The starting design was a 126-residue nanobody against an AB hydrolase-1 domain-containing protein from Hypocreomycetidae. None of these binders was made or tested; all structures and binding effects were computed.

Target: MAGFNALLLITGAWHVHDHYYKLIHELESHGIKVICERLPTNNNAVPPNKTIQDDIDFIKGLPSKEVAAGTHFTVIAHSWGGMLASAALASFAVSPESKEGGVTDMIFVAAFVPSENDSLTGLFGGKLPPALVPQSDGTLVPTDPIQLFYHDLPEEEAQWAKSTTVAHGTDVQCAPINCQKVAWRVVPLSYTICEEDQGLLSFLQEGMIEKVEEQGVIVQKYRLPSSHSPFLSIPQKLASIVLEIANSR

Starting nanobody: EVQLVESGGGLVQPGGSLRLSCAASGRTFGIAAMAWYRQAPGKGRELVAGIYNDGSTRYADSVKGRFTISRDNAKNTLYLQMNSLRPEDTAVYYCVAYVNEDGDDNLSFGGVTEYWGQGTLVTVSS

A model of the two together, with the target as the first chain:
């Protein structure tokens, strides 16, 4: 007896619920509850005033009531959200056959895949990518959000997506997750490779998957011909992948 | 700008071998990684193998143990040795080079230019 399946959508840095509205609508039209809340570090504070640990704690708290009630979650993590899902969710792992609530699947979409003590900068040789520029007010700003995130959208929609981004802290992205066990060691992982991503290149996405597979973990792979943001550019195709995975349990 | 020219493709029987080469020319300073991708008819492009500047390598599961990627830095040439070829390996094979704008040896989020060759056809006929 699996409980009602719900989806937990963990956004990327700079991104809020409104960015994912097409994907959320598509999933909800199939009768699925989607939980997508603004991360503490995406609160648009300048100077930034929340930490990676605040995000991790927040993610752990979101499913608590439903988990206590026996709900099984599929987790969708976009981009930065992969750091958080990995850090927060190992203790929530359950089999699909369990009557206890928990997380049965993780779906990473153009997401970072950390080991237990990684920071985002540590994944890239210990320094900030040149496309991400630290500001004196503590924020970290992408040099060209449209090219990095939204190049496959119509111009007006790309401008809307850019204008809807929120402040995010440099220190947050430099901080290690420092967890006891990353969730992808114990929760089945699917990865959706965004083949035209100009921020996190498909080659980098492939490389992170291979590092996980070298440790004996099986990663189910999907591919989309999209920018970093398939939830805006090809939301029906992304939703189909999510539904396939969620319904296979 | 980096120019990439693949060679070594052709028709081969199942179980045979081919060696692909990719000569890099132009602004080859700052190449952080190189890779082979392939595209079978009616399918998307997929990573076959990659080699990073530190010499570490990666392979798709479907080619592990059969294909070997290597790089000759003196000649600026990337190779793919393909053994035990199967009909499923039939595809156009593309050489790719990744160059960081700041000259860094590590690939990063953004600031990377991908250079693609024109491709070389490999046909494995059963």
């Amino acid at each position: 007896m699996a409980g009602f399946n719900a989806l937990l959508l963990i956004t990327g840095a700079w991104h809020v619920h409104d960015h994912y509205y097409k994907l959320i609508h598509e999933l909800e039209s199939h009768g699925i509850k989607v939980i997508c809340e603004r991360l503490p570090t995406n609160n648009n504070a300048v100077p930034p005033n929340k930490t990676i640990q605040d995000d991790i704690d927040f993610i752990k708290g979101l499913p608590s009531k439903e988990v206590a009630a026996g709900t099984h979650f599929t987790v969708i993590a976009h981009s930065w959200g992969g750091m958080l899902a990995s850090a927060a969710l190992a203790s929530f792992a359950v089999s699909p056959e369990s009557k206890e609530g928990g997380v049965t699947d993780m779906i990473f979409v153009a997401a970072f895949v950390p080991s237990e003590n990684d920071s985002l900068t540590g994944l890239f040789g210990g320094k900030l990518p040149p496309a991400l520029v630290p500001q004196s007010d503590g924020t970290l700003v992408p040099t060209d959000p449209i090219q990095l995130f939204y190049h496959d959208l119509p111009e007006e929609e790309a401008q809307w997506a850019k204008s809807t981004t929120v402040a995010h802290g440099t220190d947050v992205q430099c901080a290690p997750i420092n967890c006891q066990k990353v969730a992808w060691r114990v929760v089945p992982l699917s990865y959706t490779i965004c083949e035209e991503d100009q921020g996190l290149l498909s080659f980098l996405q492939e490389g992170m998957i291979e590092k996980v597979e070298e440790q004996g973990v099986i990663v189910q792979k999907y591919r989309l011909p999209s920018s970093h943001s398939p939830f805006l550019s090809i939301p029906q195709k992304l939703a189909s992948i999510v539904l396939e995975i969620a319904n296979s349990r | 700008e980096v120019q990439l020219v693949e060679s070594g493709g052709g028709l081969v029987q199942p179980g045979g071998s081919l060696r692909l080469s990719c000569a890099a020319s132009g602004r080859t300073f700052g190449i952080a990684a190189m890779a082979w991708y392939r595209q079978a008819p009616g399918k998307g492009r997929e990573l076959v193998a990659g080699i990073y500047n530190d010499g570490s390598t990666r392979y798709a599961d479907s080619v592990k143990g059969r294909f070997t990627i290597s790089r000759d830095n003196a000649k600026n040439t990337l190779y793919l040795q393909m053994n035990s070829l199967r009909p499923e390996d039939t595809a156009v094979y593309y050489c790719v080079a990744y160059v960081n704008e700041d000259g860094d040896d590590n690939l990063s989020f953004g600031g990377v230019t991908e250079y693609w060759g024109q491709g070389t056809l490999v046909t494995v006929s059963s």

Residues are numbered sequentially along each chain, not by an antibody scheme. The nanobody's CDR3 placed Phe109 in a hydrophobic pocket formed by target Phe112, Phe124, Pro129, Leu132, Leu148, Phe149, Gly199 and Leu200. Nearby, binder Ala33, Ala35, Leu47, Tyr52, Tyr98 and Leu107 surrounded target Phe203. Each mutant was built on the baseline, the best design up to that point, and compared with it.

## Y98Q

Binder Tyr98, in CDR3, rested against target Leu201 and Phe203. Following Y98Q, the nanobody was predicted to bind more weakly, and the swap was dropped. Glutamine kept the Phe203 contact but lost Leu201, suggesting that the broad aromatic ring covered this hydrophobic pair better.

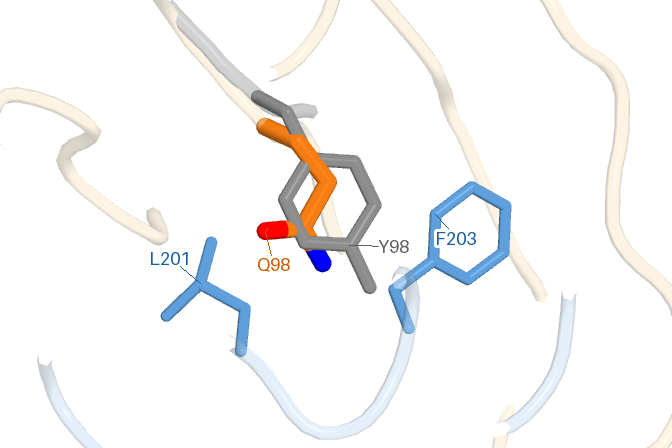
Y98Q beside target Leu201 and Phe203, with the old side chain gray, the new one orange and target residues blue. Each close-up shows one of several predicted models, with close polar atoms joined by dashes; the text follows the consensus of the predictions, so the two can differ.

## G110Y+G111K+V112K

In CDR3, Gly110 made a backbone hydrogen bond with target Gly199, Gly111 grazed target Ala131, and Val112 lay against target Leu201. Predicted affinity following these swaps turned out far lower, so the baseline stayed. The mutant could not be placed reliably. Crowding and new charge beside a leucine were both plausible causes.

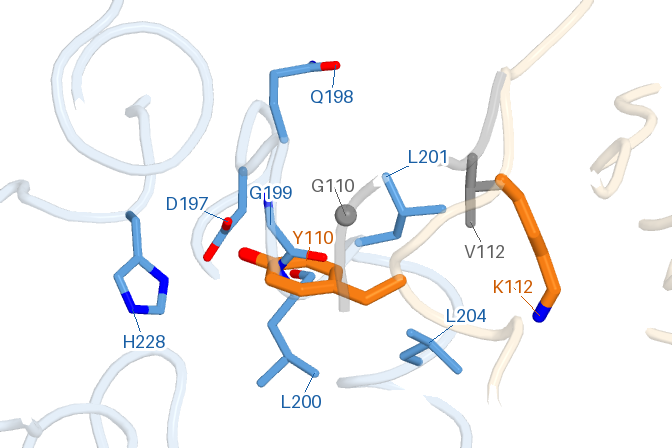
G110Y and V112K, laid onto the baseline pose, near target Gln198, Gly199, Leu200 and Leu201.

## S108I

CDR3 Ser108 touched target Phe124 and Pro129 at the pocket's rim. The predicted effect of S108I was much weaker binding, and serine was retained. No dependable binding geometry emerged. Although the surroundings were hydrophobic, branched isoleucine may have been too bulky or distorted the loop.

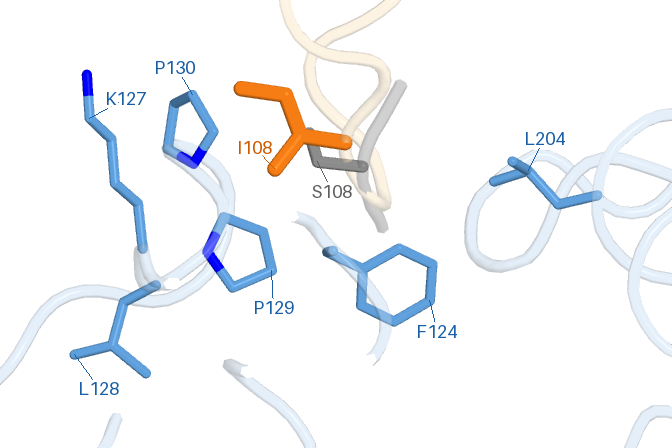
S108I near target Phe124, Pro129, Pro130 and Leu204.

## G110H

This swap changed only binder Gly110, the backbone partner of target Gly199. Introducing G110H was predicted to lower binding sharply, and it was discarded. The bound arrangement was uncertain, but a ring probably did not fit so close to the target's backbone.

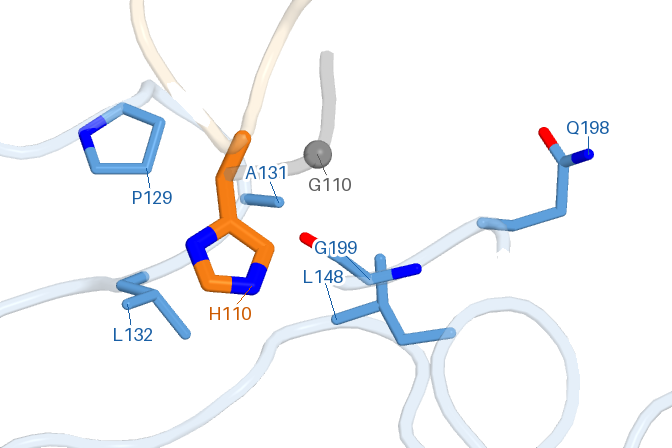
G110H near target Ala131, Leu132, Gln198 and Gly199.

## T57H+F109V+G110Q

CDR2 Thr57 had no stable target contact, whereas binder Phe109 filled the pocket and Gly110 bonded to target Gly199. With these swaps, binding was expected to fall far below the baseline, which stood. No convincing complex was found. Valine may have underfilled the pocket and glutamine crowded its edge, though their effects could not be separated.

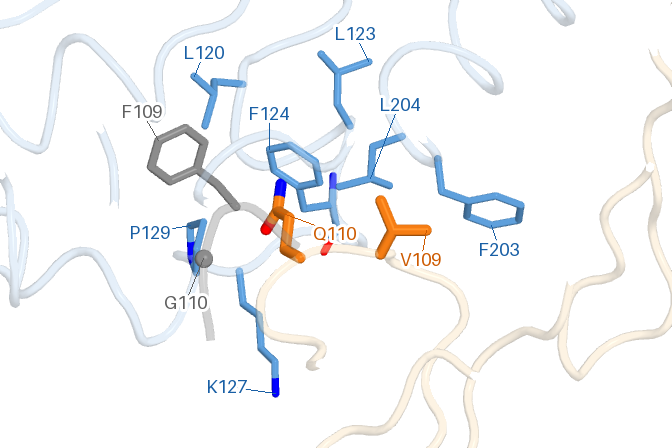
F109V and G110Q, laid onto the baseline pose, with target Phe124, Pro129, Phe203 and Leu204.

## G110S

Serine replaced binder Gly110, again at the hydrogen bond to target Gly199. Following G110S, the modelled nanobody bound about as strongly as before, so glycine stayed.

Ser110 touched Gly199 without that bond. Binder Phe109 lost target Phe149 and Gly199 but gained target Leu120 and a backbone hydrogen bond to target Leu201, which binder Leu107 now also touched. The loop apparently accommodated a small side chain by trading contacts.

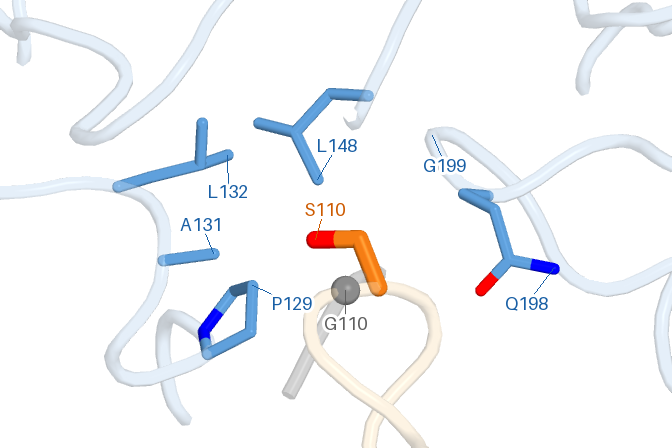
G110S near target Ala131, Leu132, Gln198 and Gly199.

## N106V

CDR3 Asn106 only brushed target Phe124 and Gly125. Computed affinity following N106V turned out higher, and this mutant became the baseline. Valine brushed the same residues, so the contacts did not explain the gain. A nonpolar side chain may have better suited the edge of Phe124 or the loop's shape.

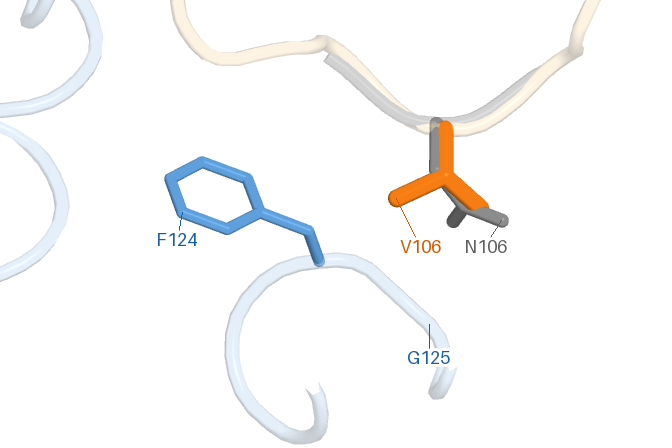
N106V beside target Phe124 and Gly125.

## A33S+D102A+S108D

CDR1 Ala33 touched target Phe203, CDR3 Asp102 touched target Pro130, and in this baseline binder Ser108 only skimmed the pocket's rim. The predicted effect of these swaps was much weaker binding, and none was kept.

Ser33 still met Phe203, Ala102 lost steady contact, and Asp108 pressed against target Pro129 and Pro130. Binder Arg58 also lost the packing and hydrogen bond it had made with Phe203. A carboxylate against nonpolar proline rings was one possible cost.

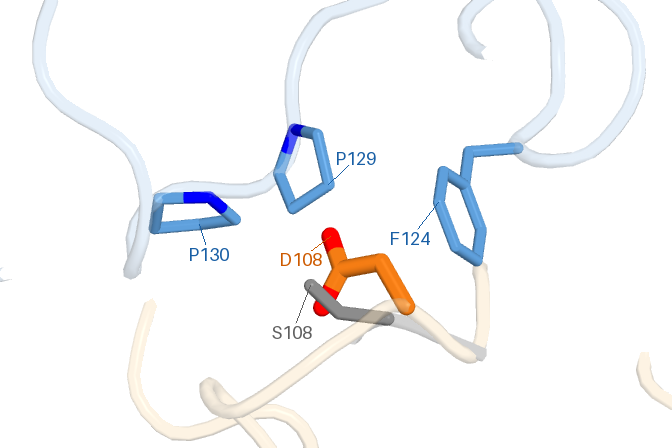
S108D beside target Phe124, Pro129 and Pro130.

## E101D

CDR3 Glu101 had no consistent partner on the target. Introducing E101D was predicted to leave binding essentially intact, and the baseline was unchanged. Aspartate kept the charge and likewise found no partner. Binder Arg58 again let go of target Phe203, suggesting that this loss alone did not explain the previous result.

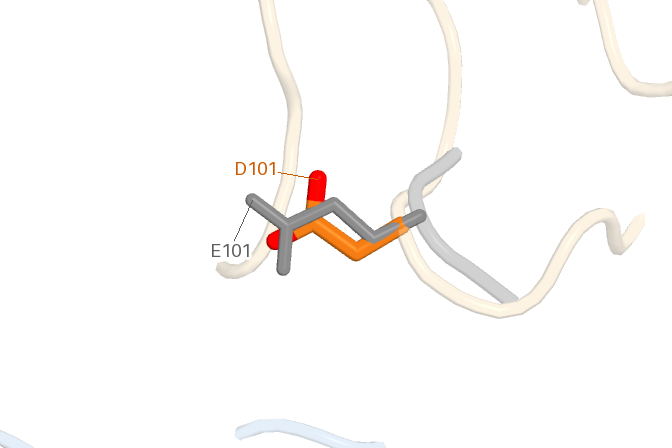
E101D, with no target residue close enough to be drawn.

## V106W+S108V+F109L

Binder Val106 and Ser108 lightly touched the rim around target Phe124, while Phe109 occupied the pocket. For this mutant, binding was expected to decrease greatly, so it was set aside. Its position on the target was unresolved. Valine at 108 may have shared isoleucine's problem, but the bulky tryptophan or the lost ring at 109 could also have mattered.

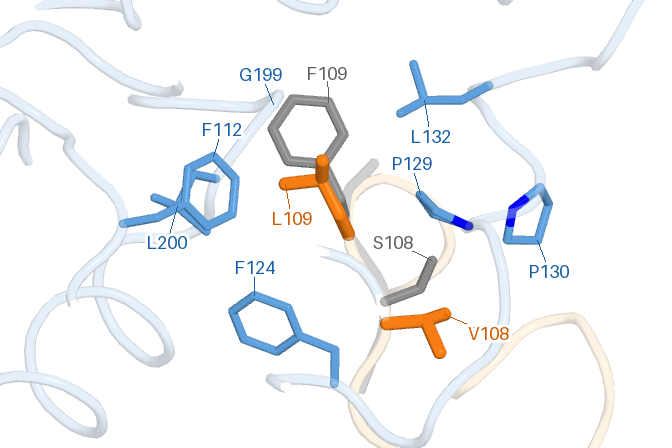
F109L and S108V among target Phe112, Phe124, Pro129 and Leu132.

## F109Y

This swap added a hydroxyl to binder Phe109, the ring in the hydrophobic pocket. Following F109Y, the nanobody was predicted to bind more strongly, and the swap joined N106V in the baseline.

Tyr109 kept target Phe112, Phe124, Pro129 and Leu132, exchanged its other pocket contacts for Leu120 and Thr121, and hydrogen-bonded to target Gln173. Binder Glu101, Ser108 and Glu114 gained packing on target Pro130, Pro129 and Leu201, respectively, while binder Gly110 lost its backbone bond and Arg58 left target Glu206. Finding a polar partner probably helped the hydroxyl suit this greasy site.

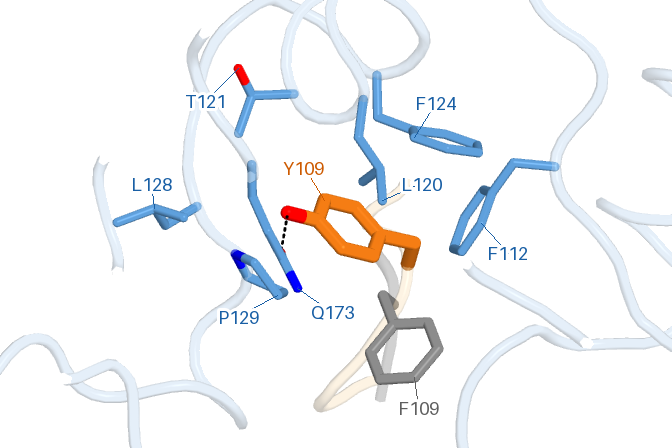
F109Y among target Phe112, Leu120, Thr121, Phe124 and Gln173.

## F29S+R58L+Y109F

CDR1 Phe29 made no lasting contact. CDR2 Arg58 hydrogen-bonded to the backbone of target Phe203 and formed a salt bridge with target Glu210, while binder Tyr109 reached target Gln173. Modelled affinity following these swaps turned out higher, and all three entered the baseline.

Leu58 lay against target Phe203, Glu206 and Glu210. Phe109 resumed its original pocket contacts, and the extra packing seen with tyrosine disappeared. In the binder's framework, Leu47 regained target Glu206, and Asp61 and Lys64 formed salt bridges with target Lys221 and Glu210, respectively. Leucine may have let the framework settle closer, but no single swap could be credited.

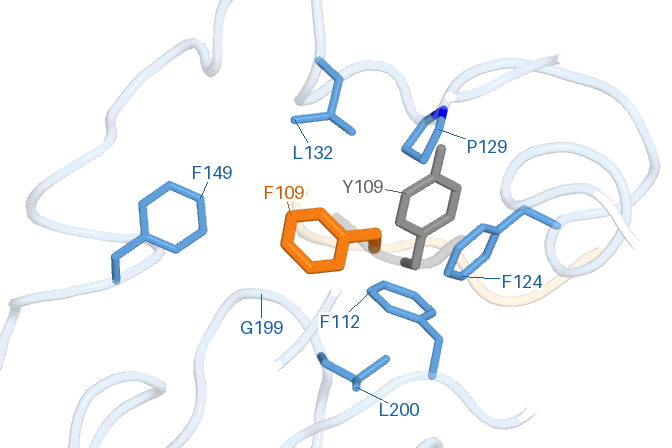
Y109F among target Phe112, Phe124, Leu132, Phe149 and Leu200.

## T57N+L58M+S108F

Binder Thr57 grazed target Glu210 and Glu214, Leu58 lay along the same target helix, and Ser108 skimmed the pocket's rim. The computed effect of these swaps was far weaker binding, so the baseline held.

Asn57 changed little, Met58 kept only Glu210, and Phe108 met target Lys127, Pro129 and Pro130. Binder Tyr52 gained a hydrogen bond to target Gly207. The new contacts perhaps could not offset a crowded rim and poorer coverage of target Phe203.

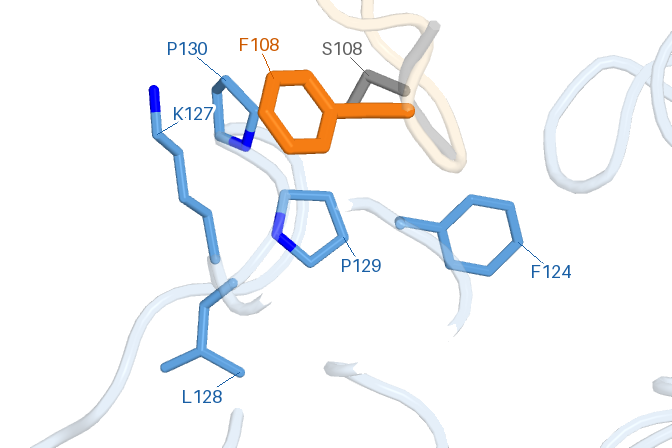
S108F near target Phe124, Lys127, Pro129 and Pro130.

## D104P+S108F+G110E

CDR3 Asp104 formed a salt bridge with target Lys127, Ser108 sat at the rim, and Gly110 bonded to target Gly199. Introducing these swaps was predicted to lower binding severely, and they were rejected. No trustworthy pose resulted. Removing the salt bridge's acid and enlarging both neighbors of binder Phe109 may each have contributed.

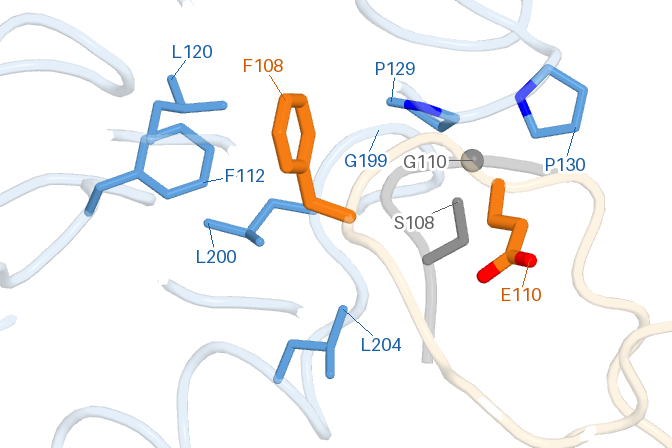
S108F and G110E near target Pro129, Pro130, Gly199 and Leu200.

## G50V+T57R+V112W

In CDR2, Gly50 just reached target Phe203 and Thr57 brushed target Glu210 and Glu214, while CDR3 Val112 rested on target Leu201. With these swaps, binding was expected to drop far below the baseline, and they were not adopted.

Val50 pressed on Phe203, Arg57 only grazed Glu210, and Trp112 covered target Gln198 and Leu201. Although CDR3 gained other contacts, binder Ala33 and Ala35 lost Phe203, and Leu47 lost target Glu206. The added bulk may have pushed Phe203 out of its hollow in the nanobody.

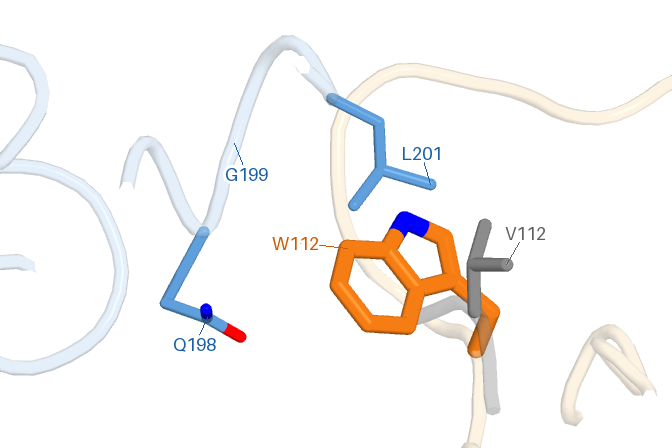
V112W beside target Gln198, Gly199 and Leu201.

## The resulting design

The best design carried F29S+R58L+N106V. It was predicted to bind far better than the start, with a confidently modelled interface.

Final nanobody: EVQLVESGGGLVQPGGSLRLSCAASGRTSGIAAMAWYRQAPGKGRELVAGIYNDGSTLYADSVKGRFTISRDNAKNTLYLQMNSLRPEDTAVYYCVAYVNEDGDDVLSFGGVTEYWGQGTLVTVSS

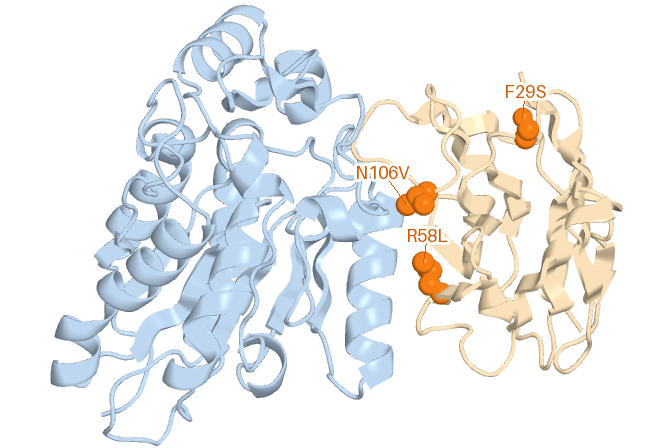
The whole final complex, with the target pale blue, the binder pale orange and side chains that differ from the start as orange spheres.

The predictions favored two hydrophobic anchors. One was an aromatic ring at binder position 109: tyrosine won the direct comparison, although the best design had phenylalanine. The other was a hollow for target Phe203, lined by the binder's small Ala33, Ala35 and Gly50 and walled by Leu47, Tyr52, Leu58, Tyr98 and Leu107.

Around these anchors, the predictions favored valine at binder position 106 and tyrosine at 98. The best design also kept Val112 on target Leu201 and paired charges at the edges: binder Asp102 and Asp104 with target Lys127, Asp61 with target Lys221, and Lys64 with target Glu210 and Glu213.

The clearest thing to avoid was bulk beside the aromatic anchor, where the predictions preferred serine at 108 and glycine or serine at 110. Aliphatic residues at 109 and larger ones at 50 or 112 also fared poorly, though they were tried only alongside other swaps.